Side-chain requirements of a minibinder for the RNA polymerase delta subunit

The binding site on the probable DNA-directed RNA polymerase subunit delta of Mycoplasma pneumoniae mixes aromatic and aliphatic side chains with charged and polar ones. A binder must cover the nonpolar surface while giving partners to any polar groups it shields from water. Here that problem is examined with a helical minibinder of 91 residues. All structures are computer models, and all binding effects are predicted from them rather than measured.

Target sequence: MQVEYLDLISQAKEIAETQFKAEPFSFDAIWKEVVKHFKISKQDEPNLISRFYQDFLEDPNFVYLGERNWKLRDFMKFDEWNKISQAMFVTKEIFEEGYEDLSNKKKENEEEVNDFIMGNDGDDNSTGDEIVQGLINDFRDDNQ

Starting binder: SSILERLKRQTAKAFRDFLFELFGDPSITDEEIEEAIDVFATIIENIRFLLDKGKEENALKKFIDRMGKENADSSIVQRIVKIVQDILAAN

Here is the predicted structure of the unmutated complex.
């Protein structure tokens, strides 16, 4: 079998849609199901897994939740997305830098800090869907 | 930002090559491979977050620098941080 022609990402999407659904899954868990489906040999795994991982990372349908957990975009709720955005992403660097500047100039300006801290990104309803939608469009266009 | 889109693609390709190297090295443990995957995923998702917020690569640079400082004892993290720093410097 010519392993280089296996459609690994399409099968991963099918597995996530039908088996994991709204339950978070690890990369290892979904990879093992892909390996099982195509009966990928241990000799072929090193090359295929790294290629699969690149495709997996670039697929806007798979959202990283942190702590080695993933979920399909379609099963993400706003609460889940908001929690992840505040706890894990580079927002911390942006906020900490801006907060220190504000603290040095205006220590009592808490409402600006609260908007920043509470995950108020200044664009209402820009959470979740718009983030993934923007990534999909940019991914296609930037490739050329 | 077209720069961040390019950085995301270059980073994803570099991490594919890095993972391939790790899987081929018998001295690398499964835990080290899982650490690398976690770091890859974290960096790529932060690039996506910056793209969505209309930010530029300066915040990414600061985040990568912090990751390196907070994980000084991890050989895997230090190697990945260096890879991404080199990509940033080339753009």
């Amino acid at each position: 079998m010519q392993v280089e022609y296996l459609d690994l990402i399409s099968q991963a999407k099918e597995i996530a849609e039908t088996q994991f659904k709204a339950e978070p899954f690890s990369f290892d868990a979904i990879w093992k199901e892909v390996v099982k489906h195509f009966k990928i040999s241990k000799q072929d795994e090193p090359n295929l897994i790294s290629r699969f991982y690149q495709d997996f990372l670039e697929d806007p349908n798979f959202v990283y939740l942190g702590e080695r957990n993933w979920k399909l975009r379609d099963f993400m709720k706003f609460d889940e997305w908001n929690k992840i955005s505040q706890a894990m992403f580079v927002t911390k660097e942006i906020f900490e830098e801006g907060y220190e500047d504000l603290s040095n100039k205006k220590k009592e300006n808490e409402e600006e800090v609260n908007d920043f801290i509470m995950g108020n990104d200044g664009d209402d309803n820009s959470t979740g869907d718009e983030i993934v939608q923007g990534l999909i469009n940019d991914f296609r266009d930037d490739n050329q | 930002s077209s720069i961040l889109e390019r950085l995301k693609r270059q980073t994803a390709k570099a991490f594919r090559d890095f993972l391939f190297e790790l899987f081929g090295d018998p001295s690398i443990t499964d835990e080290e491979i899982e650490e690398a995957i976690d770091v890859f995923a974290t960096i790529i998702e932060n690039i996506r977050f910056l793209l969505d917020k209309g930010k530029e690569e300066n915040a990414l640079k600061k985040f990568i620098d912090r990751m390196g400082k907070e994980n000084a004892d991890s050989s895997i993290v230090q190697r990945i941080v260096k890879i991404v720093q080199d990509i940033l410097a080339a753009n």

Each variant is built from and compared with the parent sequence, meaning the best design so far. Target residues are identified as such, and all others belong to the binder.

1. E34K with E45Q leaves predicted binding essentially unchanged, and the parent sequence is kept. Reversing the charge at position 34 trades a salt bridge with target R68 for one with target D28, while Q45 lies against target Y64 and F89 as the glutamate did. Having both charges nearby may explain the tolerance at position 34.

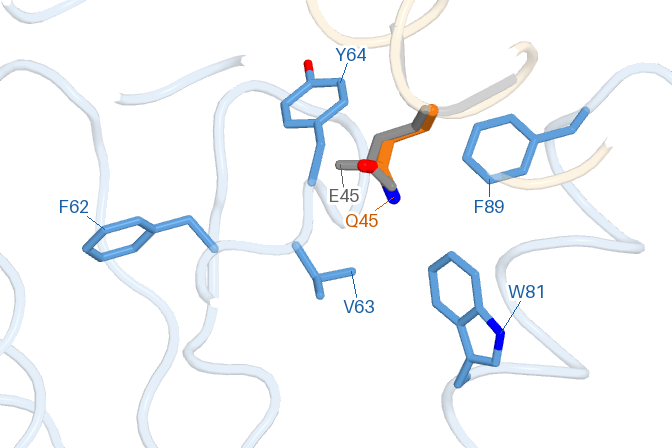
E45Q beside target Y64 and F89, with the old side chain in gray (overlaid on the new pose), the new one in orange and target residues in blue. Only one of the repeated predictions is pictured each time, with dashes for its possible hydrogen bonds; the text counts only contacts that most of the models share.

2. E5F and F23W together make no appreciable difference to the prediction and are not retained. Neither residue at position 5 holds a lasting contact. F23 meets target P46 and I49, whereas the larger W23 keeps only the latter.

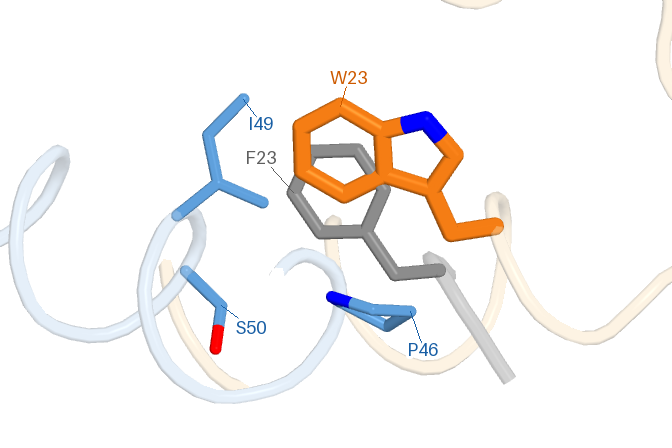
F23W with target P46, I49 and S50.

3. For R16D, E35D and K62G, the prediction is a probable loss. D16 hydrogen-bonds to target S50 in place of target Q54, and D35 gains a salt bridge with target R68, but G62 gives up one with target E97. Aspartate and glycine also favor helices less than the residues they replace, which may contribute.

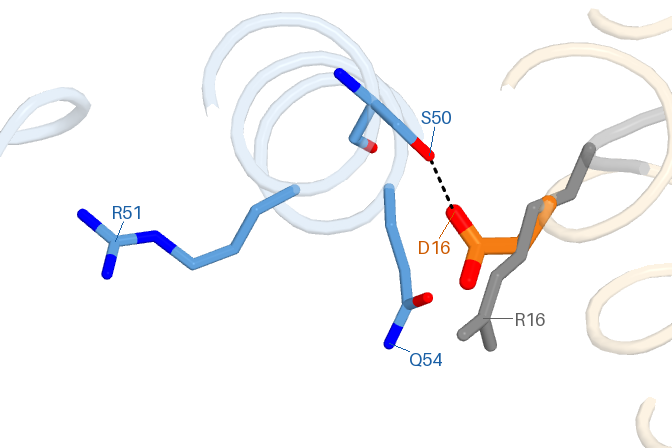
R16D with target S50, R51 and Q54.

4. F23L, N46Y and F49Y bring a large predicted gain, and this variant becomes the parent sequence. Y46 stays against target F89 and exchanges a hydrogen bond to the backbone of target V90 for one to target E93. Y49 preserves the contacts with target S85, F89 and V90, while L23 only grazes the target. The binder shifts, bringing D52 onto target W81 and F63 onto target F89. Better coverage of this aromatic patch is a plausible cause, although no single mutation can be credited.

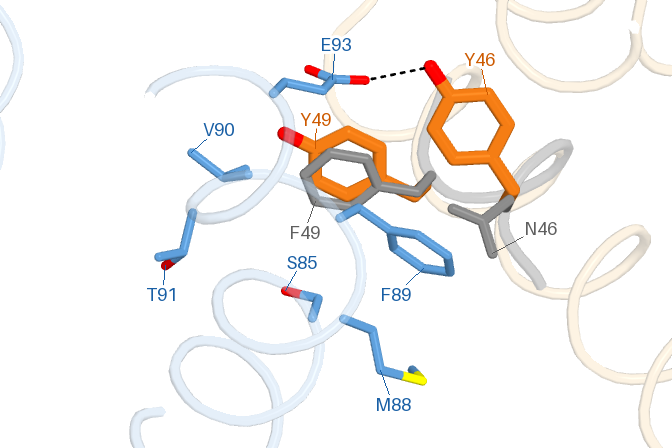
N46Y and F49Y with target S85, F89, V90 and E93.

5. R16Q, D38E and D52V are predicted to destabilize the complex. Q16 loses the hydrogen bond to target Q54, and E38 replaces one to target Y64 with a salt bridge to target R68. V52 adds contacts with target F78 and L135, but these apparently cannot offset interactions lost around target Y53 and Y64 as the binder moves.

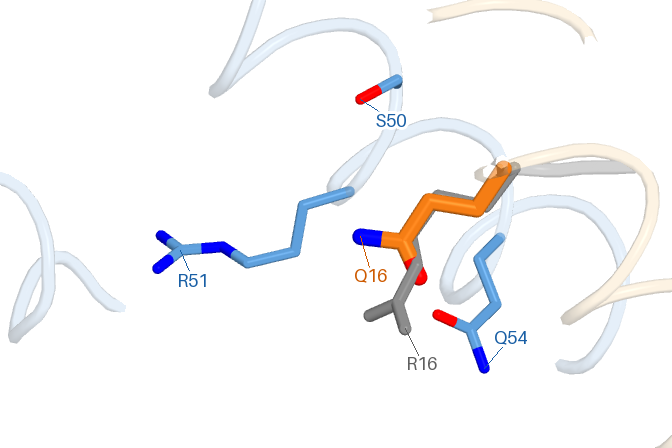
R16Q with target S50, R51 and Q54, the old binder overlaid on the new pose.

6. Combining E34Y, A41W and K53F produces a large predicted loss. The binder cannot be placed reliably, so its new contacts are unknown. In the parent sequence, E34 pairs with target R68, K53 is peripheral, and A41 sits against target Y64 and W70, where an indole may not fit in place of a methyl group.

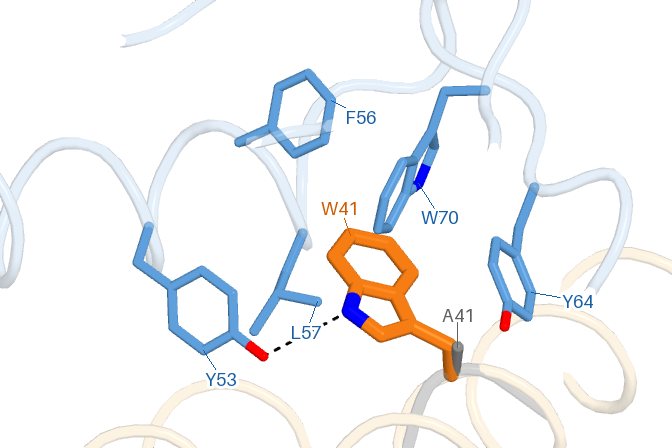
A41W with target Y53, Y64 and W70, the old binder overlaid on the new pose.

7. A41I, Y49M and R66N are predicted to destabilize the complex severely, again leaving no dependable binding geometry. Y49M removes a ring from target S85, F89 and V90, whereas R66 had little contact to lose. This variant and the previous one both enlarge A41, which suggests crowding there without proving it.

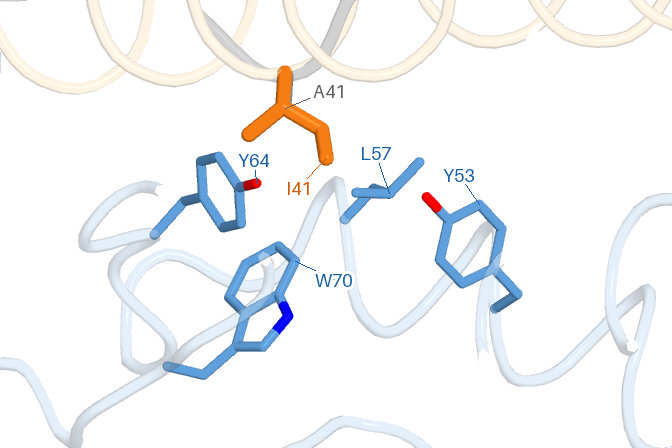
A41I with target Y53, L57, Y64 and W70, the old binder overlaid on the new pose.

8. I37Y, E45Y and F63Y give a predicted loss. Each tyrosine finds additional partners: Y37 reaches target F27, Y45 reaches target V63 and W70, and Y63 leaves target F89 for a patch including target V132 and L135. The shifted binder forfeits polar bonds to target Q54 and the side chain of target R68, so accommodating the rings may cost more than it returns.

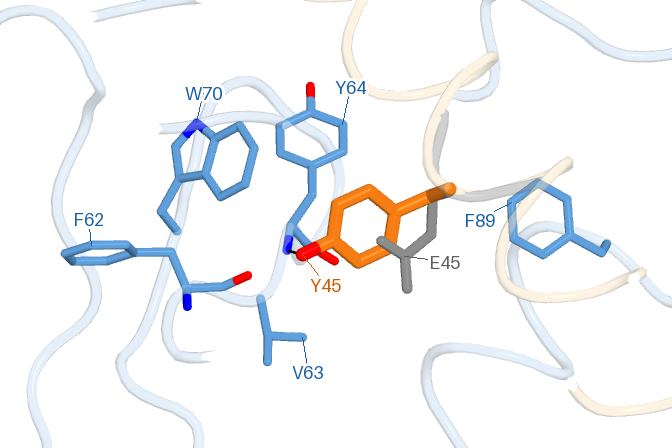
E45Y with target V63, Y64, W70 and F89, the old binder overlaid on the new pose.

9. With E34Y and T42V, predicted stability stays level and the parent sequence stands. Y34 exchanges the salt bridge with target R68 for a hydrogen bond to target D28, and V42 gains packing that includes target Y64 and M88. This tolerance makes E34Y an unlikely main cause of the loss in variant 6.

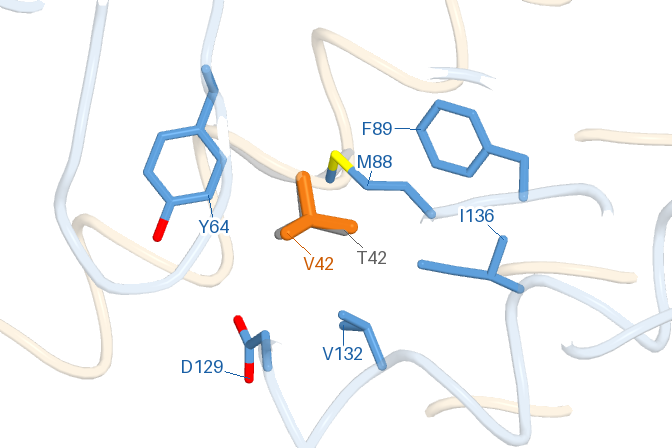
T42V with target Y64, M88, V132 and I136, the old binder overlaid on the new pose.

10. F40L and D52L are predicted to stabilize the complex, and both enter the parent sequence. L40 keeps the contact with target Y53, and L52 adds target L135 to its contact with target W81. Leucine plausibly suits this nonpolar patch because it avoids the cost of stripping water from a carboxylate, though the two mutations are not separated.

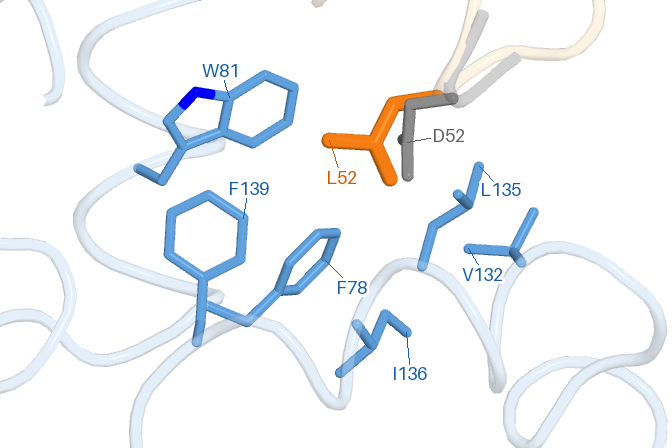
D52L with target F78, W81 and L135.

11. F20E with Y46M yields a predicted loss. F20 rests on target P46 and N47, whereas E20 leaves them and only brushes target Q54, and the first helix rearranges its contacts. M46 still meets target F89, making the charge at position 20 the likelier cause.

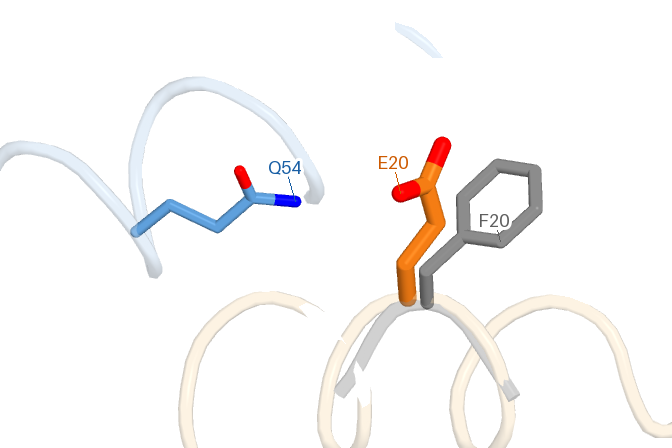
F20E with target Q54, the old binder overlaid on the new pose.

12. L40F, L52V and E56T are predicted to destabilize the complex, with some uncertainty. V52 retains target W81 and L135 and adds target F78, while T56 hardly engages. F40, however, loses contact with target Y53, as do the backbone hydrogen bonds involving I37 and A41, so the cost may arise there.

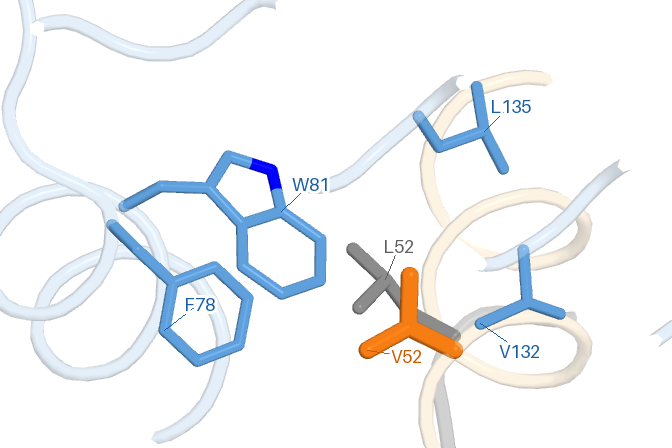
L52V with target F78, W81 and L135, the old binder overlaid on the new pose.

13. E45A and Y46M are neutral in the prediction and are not carried forward. A45 still touches target Y64 and F89, and M46 touches target F89, although hydrogen bonds from E45 and R48 disappear. Packing seems to matter more here than those bonds, and the tolerance of Y46M further implicates F20E in variant 11.

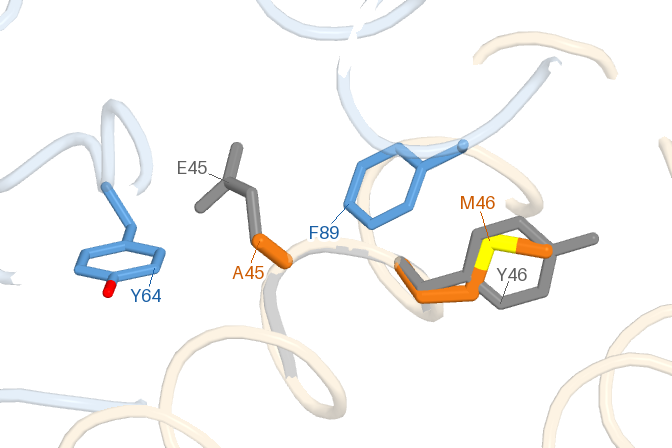
E45A and Y46M with target Y64 and F89, the old binder overlaid on the new pose.

14. R16G, F20L and I37M give a predicted gain and are adopted. G16 surrenders the packing and hydrogen bond of arginine but removes a positive charge close to target R51. L20 keeps contact with target P46, and M37 with target F27 and Y53. Relief of repulsion may help, yet variants 3 and 5 also remove this arginine without benefit, so the contacts do not fully explain the result.

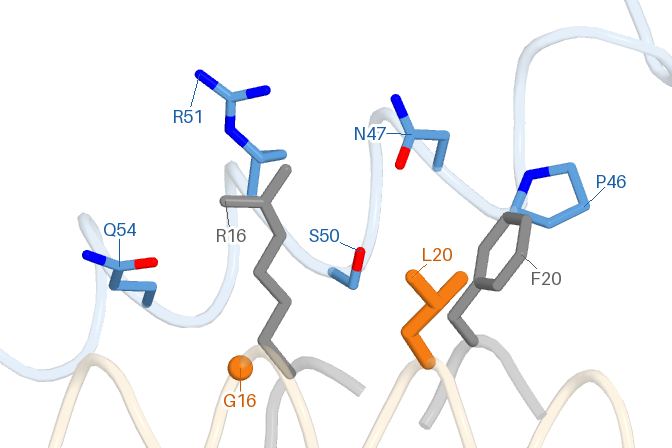
R16G and F20L with target P46, N47, S50, R51 and Q54.

Variant 14 is the best design overall, with a confidently modelled interface and a large predicted gain over the start. It carries R16G, F20L, F23L, I37M, F40L, N46Y, F49Y and D52L.

Final binder: SSILERLKRQTAKAFGDFLLELLGDPSITDEEIEEAMDVLATIIEYIRYLLLKGKEENALKKFIDRMGKENADSSIVQRIVKIVQDILAAN

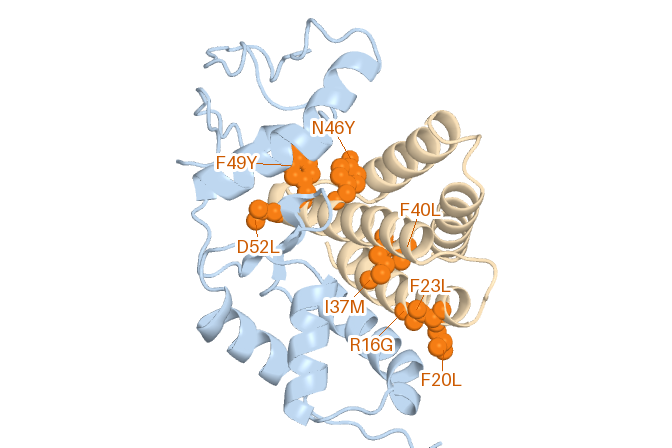
The final complex, with the target in pale blue, the binder in pale orange and side chains that differ from the start as orange spheres.

The predictions favor an interface carried mainly by the binder's second helix. Moderately sized nonpolar residues at positions 37 and 40 cover target Y53, alanine at 41 fits against target Y64 and W70, and I44 meets target L57. Tyrosines at 46 and 49 and leucine at 52 cover target F89, W81 and F78, with methionine apparently acceptable at 46. On the first helix, a nonpolar residue at 20 is preferred beside target P46. Positions 34 and 45 tolerate several chemistries, and arginine at 16 is dispensable. Although the mutations come in groups, the predictions argue against bulk at 41, a negative charge at 20, and simultaneous tyrosines at 37, 45 and 63.